The target is a DUF4280 domain-containing protein.

Target sequence: MTGFIVHAGAQVLCSHAGLATPTALNPRVLVGGQKTVLISTPYVVAGCALPSPPENGPCMTAQWLAGSQRVTSKGQPLVVQSSLAICAPTGTPLFITATQTRVSAI

Starting minibinder sequence: GPDFPRNPAALARLSRRARRTFRRARRRVRRAVRRAGLSDWLVRHYARVLNNSQYLMAEEAERVYRREIRRLARELIRQARRAA

Co-folded model of the target and the binder:
């Protein structure tokens, strides 16, 4: 994965306008003075508009499937803007709608 | 911590068919990740993604659980192949 590094200030939404926030931050690598996110870190989703049964919503949590190929911290890839995360129970992706635009990783 | 909600009662109620679906998905993902030459950490990470996701999926009807486990497995396999 390539793209701008995701940091604490990034705006991340589920497919149904829910706000996704990280459950932890990586203090070892900073970008623009902000902590970064490792792919091991789950996100929690609040305000997802997809209803419960008969639909399979709302999005509650999300987990990253991929991150930076070359940039790691604590032996783990960093999350980049092109990273894929999948929400549960919905099986739908997150969208990283904004992050910083100075530092990229491959 | 409270990073990921887990309801062990929902998981304990899964049918034998649902448990078999999960085991097959886990095996397929593990094989794909190792074949792609990804690190042991990523092998374990994908296993954790499957394991964590199944708790919320297990609160759904069994057909939904089996569908979503298979869907997640396919996506993990796809991502492993792209990373190779």

All structures and binding outcomes here are computed predictions, not laboratory measurements.

## Step 1

Q: In the binder's helix 4, Arg67 grazes target Asn56, while Arg71 lies against target Gly91 and hydrogen-bonds to its backbone. What does R67T/R71Y do?

A: It is predicted to diminish binding, so the start remains the working design. No reliable complex emerges to show new contacts. Losing the backbone bond may matter, but neither edit can be blamed alone.

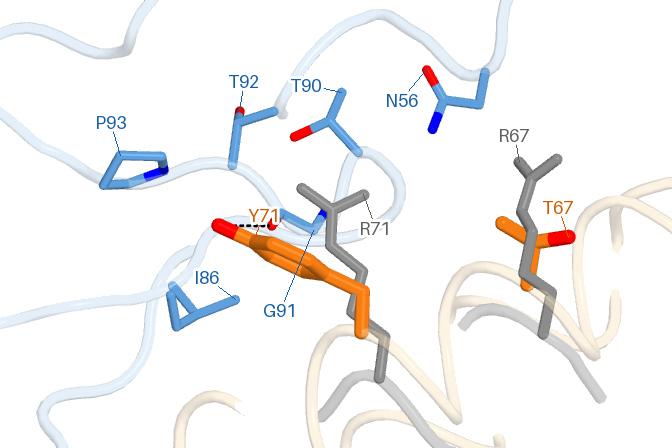
R67T/R71Y near target Asn56 and Gly91, with old side chains gray, new ones orange and target residues blue. Only one of the repeated predictions is pictured each time, with dashes for its possible hydrogen bonds; a bond that most other predictions lack is treated as absent in the text.

## Step 2

Q: Binder loop residue Phe4 rests against target Pro42, Thr61 and Gln63. How does F4Y fare?

A: Predicted binding diminishes, and the binder's placement becomes uncertain. Tyrosine adds only a hydroxyl, which this design may struggle to accommodate.

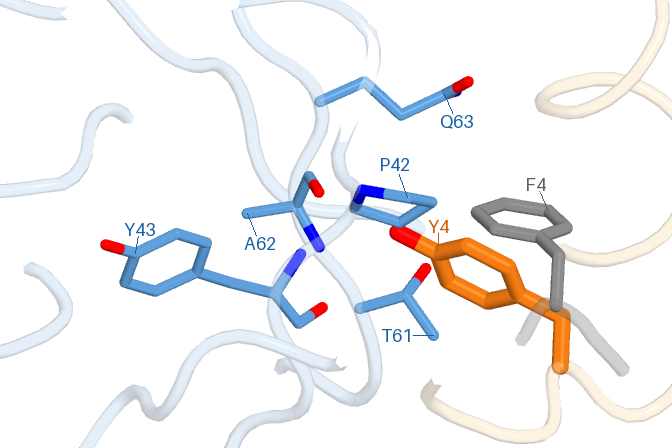
F4Y overlaid on the working design's pose, beside target Pro42, Thr61 and Gln63.

## Step 3

Q: Binder His45, in helix 3, touches target Ile39 and hydrogen-bonds to the Ile39 and Trp64 backbones. Binder Glu68, in helix 4, skims target Asn56 and Pro89 through Gly91. What follows from H45F/E68L?

A: The pair is expected to diminish binding and gives no dependable structure. Phenylalanine keeps a ring but cannot make histidine's hydrogen bonds, one plausible cost.

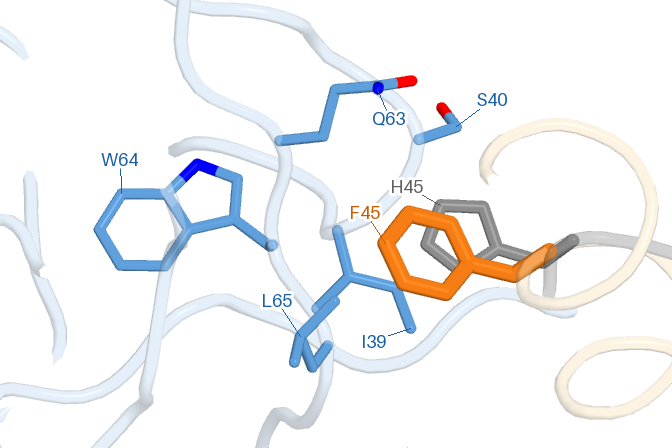
H45F superimposed on the working design's pose, near target Ile39 and Trp64.

## Step 4

Q: Binder Arg71 reaches the backbone of target Gly91. What is the effect of R71V?

A: Modelled binding diminishes, with the new contacts unresolved. Valine's short side chain cannot donate a hydrogen bond, so this design probably benefits from arginine's reach and polar tip.

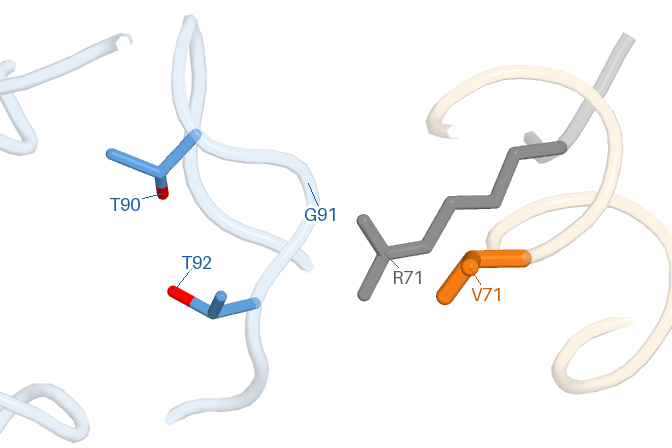
R71V beside target Thr90, Gly91 and Thr92.

## Step 5

Q: Binder Phe4 covers target Pro42, Thr61 and Gln63, and binder His45 bonds to target Ile39 and Trp64. What happens with F4S/H45R?

A: Binding is predicted to diminish, and no clear docking arrangement remains. Serine gives up the ring's packing surface, while arginine may be too long to replace histidine.

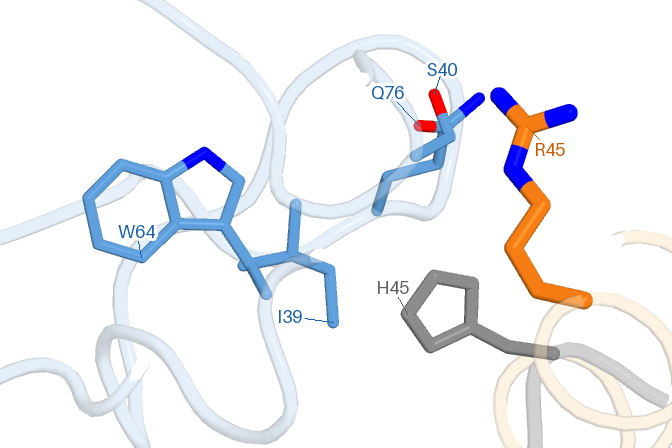
H45R laid over the working design's pose, near target Ile39, Ser40 and Trp64.

## Step 6

Q: Asn52 and Ser53, in the binder's helix 3, both hydrogen-bond to target Gln63. How does N52H/S53L compare?

A: It diminishes computed binding and leaves the geometry in doubt. Leucine lacks serine's hydroxyl and histidine is bulkier than asparagine, so either could disturb the bonding around that glutamine.

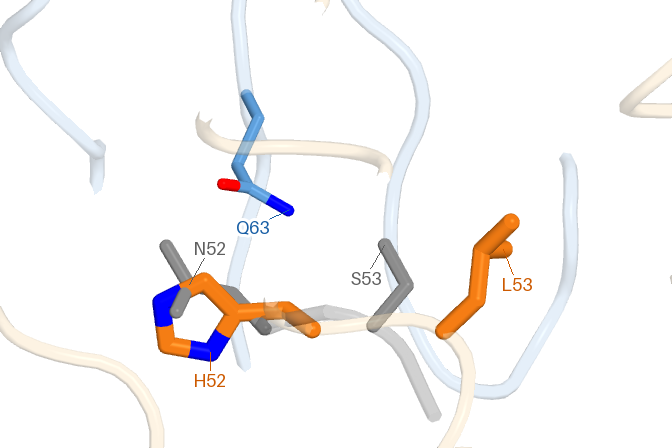
N52H/S53L overlaid on the working design's pose at target Gln63.

## Step 7

Q: Binder loop residue Asp3 brushes target Thr23. Binder Val49, in helix 3, contacts target Gln63 and Leu65, and its backbone hydrogen-bonds to that glutamine. What does D3L/V49I do?

A: These edits are predicted to diminish binding, without a trustworthy complex. Isoleucine might crowd a close fit, though the loop edit could also be responsible.

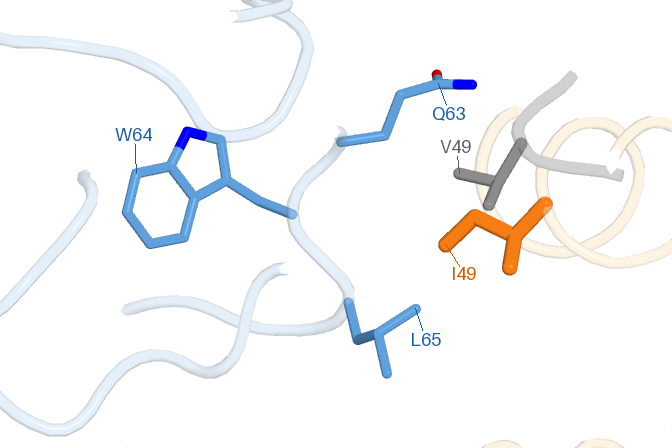
V49I beside target Gln63, Trp64 and Leu65.

## Step 8

Q: Binder Phe4 sits on target Pro42, Thr61 and Gln63, while binder Glu68 only just reaches target Asn56 and the Pro89 loop. What comes of F4E/E68D?

A: Expected binding diminishes, and the binder cannot be placed reliably. Trading a packed ring for a charge is probably costly, but the shorter acid at position 68 may contribute.

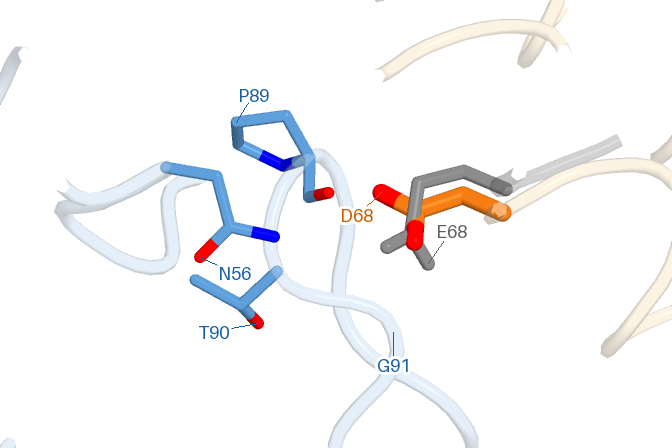
E68D superimposed on the working design's pose, near target Asn56 and Pro89.

## Step 9

Q: Binder His45 bonds to the target backbone at Ile39 and Trp64. Binder Glu75, in helix 4, lies across target Leu65, Leu84 and Ile86. How does H45L/E75R fare?

A: The prediction is diminished binding, with no settled pose. Leucine forfeits histidine's hydrogen bonds, and arginine may fit the hydrophobic patch poorly. The working design is still the start.

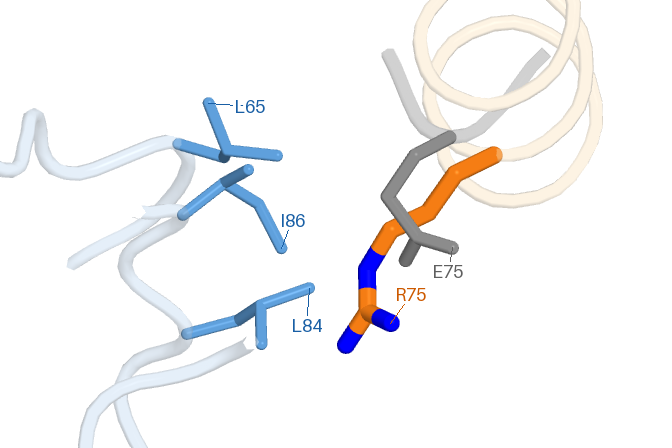
E75R laid over the working design's pose, beside target Leu65, Leu84 and Ile86.

## Step 10

Q: In the binder's helix 4, Glu68 lightly touches target Asn56 and the Pro89 loop, and Leu72 meets target Ile86. What follows from E68R/L72F?

A: The pair is predicted to boost binding greatly, and both edits enter the working design. Binder Arg68 lies along target Pro53, Asn56 and Pro89 and hydrogen-bonds to the Gly57 backbone. Binder Phe72 spans target Ile86, Ala88 and Gly91. Both larger side chains plausibly fill underused space.

The pose also shifts. Binder Arg71 now meets target Asn56, and binder Leu76 gains target Ile86. Binder Trp41 leaves target Ser40, while target Leu65 loses its backbone bond with binder Tyr46 and its contact with binder Glu75.

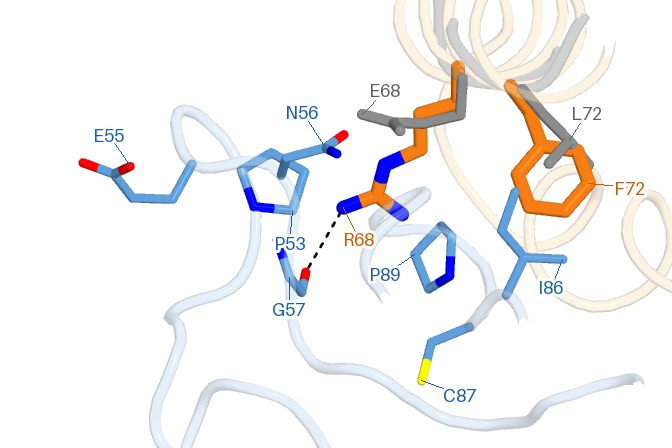
E68R/L72F near target Pro53, Asn56, Ile86 and Pro89, with the old binder overlaid on the new pose.

## Step 11

Q: Binder Phe4 contacts target Pro42, Thr61 and Gln63, and binder Arg48, in helix 3, grazes that glutamine. What is the effect of F4I/R48L?

A: Predicted binding diminishes sharply. Both new residues keep the same partners, so the contacts do not explain the loss. A flat ring may suit position 4 better than a branched chain.

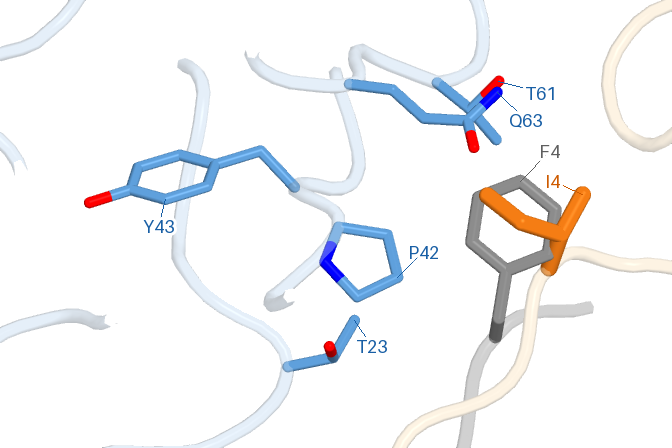
F4I beside target Pro42, Thr61 and Gln63.

## Step 12

Q: Binder Phe4 lies on target Pro42, Thr61 and Gln63, and binder Arg71 on target Asn56. What happens with F4Y/R71K?

A: This boosts predicted binding, and both edits carry forward. Binder Tyr4 keeps the ring's contacts and adds a hydrogen bond to target Thr61, while binder Lys71 scarcely reaches target Asn56. Since F4Y alone loses ground in step 2, tyrosine's value may depend on the shifted pose, or lysine may supply the gain.

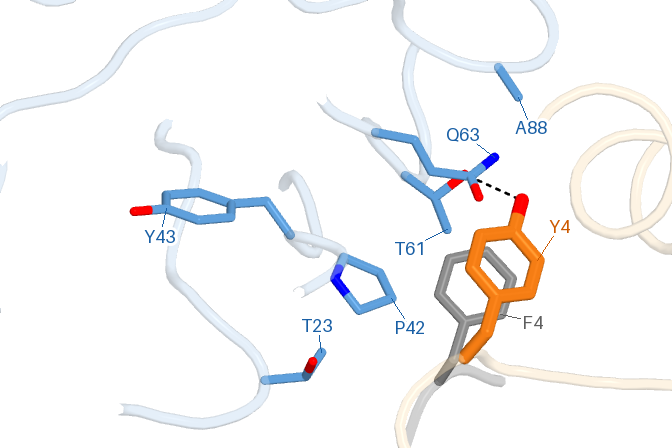
F4Y among target Thr23, Pro42, Thr61 and Gln63.

## Step 13

Q: Binder Arg48 skims target Gln63, and binder Leu76, in helix 4, nestles against target Leu65 and Ile86. How does R48E/L76G compare?

A: It is expected to diminish binding severely, and no credible complex results. Glycine removes a hydrophobic side chain and tends to loosen helices, although the charge reversal could also hurt.

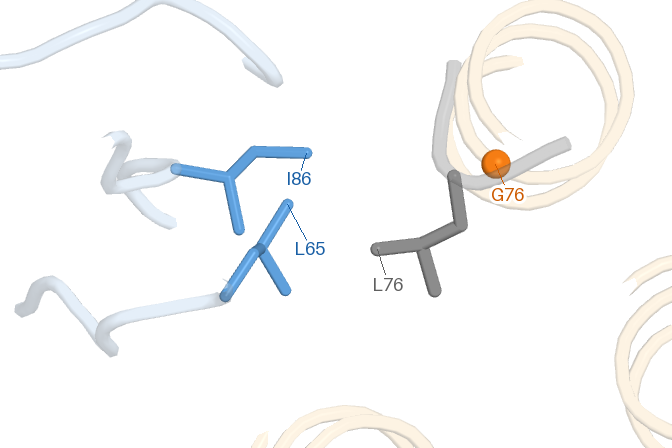
L76G superimposed on the working design's pose, near target Leu65 and Ile86.

## Step 14

Q: Leu56, in the binder's helix 3, touches target Met60, Thr61 and Ala88. What does L56V do?

A: The edit is predicted to boost binding and joins the working design. Binder Val56 keeps target Met60 and Ala88 but releases Thr61, which also loses its hydrogen bond with binder Tyr4. That bond thus appears dispensable. The contacts do not explain the gain, though a smaller side chain may fit with less strain.

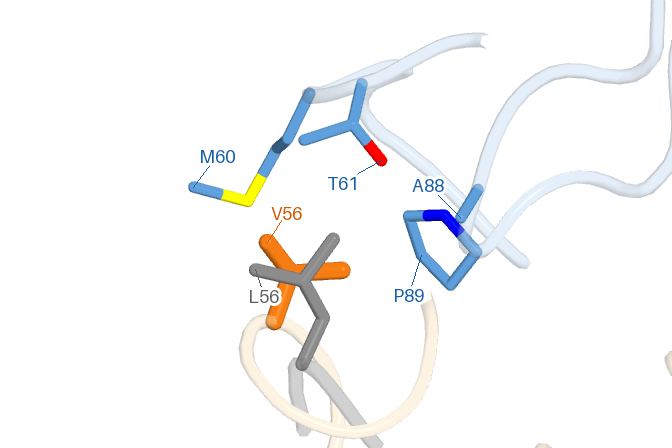
L56V beside target Met60, Thr61 and Ala88.

## Step 15

Q: Binder loop residue Pro2 rests on target Pro22 and Val44, and binder Leu76 on target Leu65 and Ile86. What comes of P2H/L76V?

A: Computed binding diminishes. Binder His2 contacts target Thr21 and Val44, hydrogen-bonding to the threonine, but binder Val76 retains only a faint touch on target Ile86. Lost hydrophobic packing probably outweighs the new bond.

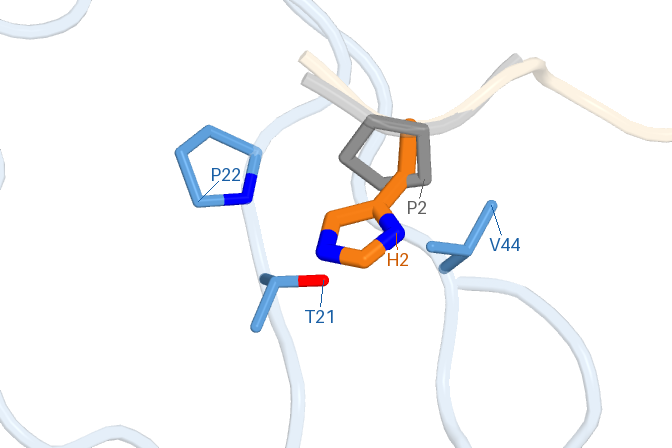
P2H near target Thr21, Pro22 and Val44.

## Step 16

Q: Binder Phe72 covers target Ile86, Ala88 and Gly91. How does F72L fare?

A: Restoring leucine is predicted to diminish binding. It merely brushes target Ile86, Cys87 and Gly91, and binder Leu76 loses target Ile86. This single edit suggests that the ring both covers the surface and supports neighboring contacts.

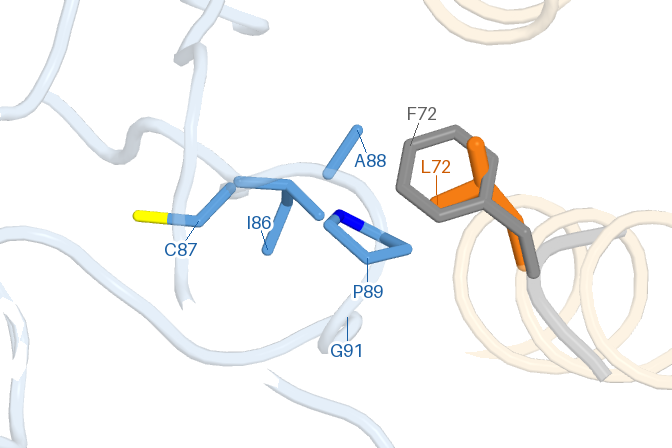
F72L beside target Ile86, Ala88 and Gly91.

## Step 17

Q: Binder loop residue Pro5 touches target Thr61. Binder Arg68 runs along target Pro53, Asn56 and Pro89, now hydrogen-bonding to the asparagine. What follows from P5T/R68N?

A: Modelled binding diminishes. Binder Thr5 keeps target Thr61, but binder Asn68 hardly reaches target Asn56 and Pro89. Binder Pro2 and Tyr4 lose target Val44 and Pro42, respectively. Shorter reach and a looser loop are both plausible causes.

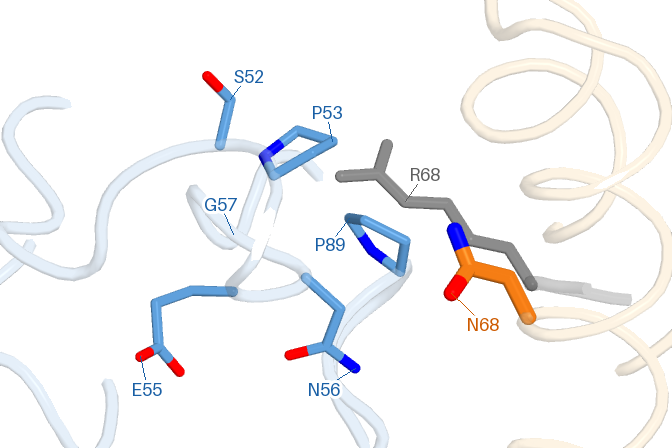
R68N near target Pro53, Asn56 and Pro89.

## Step 18

Q: Binder Val56 meets target Met60 and Ala88, and binder Leu76 meets target Leu65 and Ile86. What happens with V56A/L76A?

A: Binding is predicted to diminish greatly, leaving no reliable pose. Alanine is probably too small to maintain one or both hydrophobic contacts.

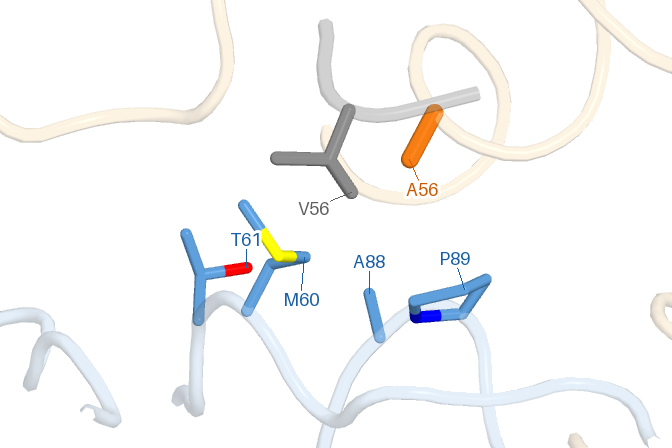
V56A beside target Met60 and Ala88.

## What the predictions favor

The best design is the working design from step 14, carrying F4Y/L56V/E68R/R71K/L72F. Together these edits are predicted to boost binding greatly over the start.

Its sequence: GPDYPRNPAALARLSRRARRTFRRARRRVRRAVRRAGLSDWLVRHYARVLNNSQYVMAEEAERVYRRRIRKFARELIRQARRAA

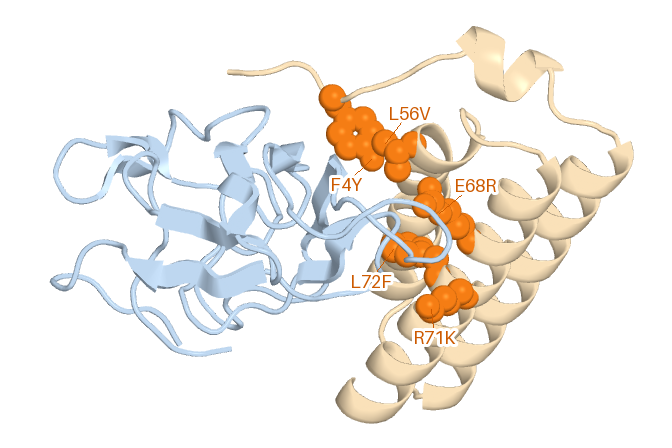
The whole final complex, with the target pale blue, the binder pale orange and side chains that differ from the start as orange spheres.

On the binder's helix 4, the predictions favor substantial hydrophobic side chains: phenylalanine at 72 over target Ile86, Ala88 and Gly91, and leucine at 76 against target Leu65 and Ile86. A long arginine at 68 reaches the target loops bearing Asn56 and Pro89.

On helix 3, they favor a compact valine at 56 beside target Met60 and Ala88, along with preserved hydrogen bonds: binder His45 to the target Trp64 backbone, and binder Asn52, Ser53 and the Val49 backbone to target Gln63. In the binder's N-terminal loop, they favor an aromatic ring at 4 over target Pro42 and Thr61, with prolines at 2 and 5.

The predictions argue against shrinking binder positions 68, 72 or 76, removing the ring at 4, or replacing His45, Arg48 or the partners of target Gln63. Single edits support the choices at 56 and 72, while the other preferences rest mostly on paired edits and are less certain.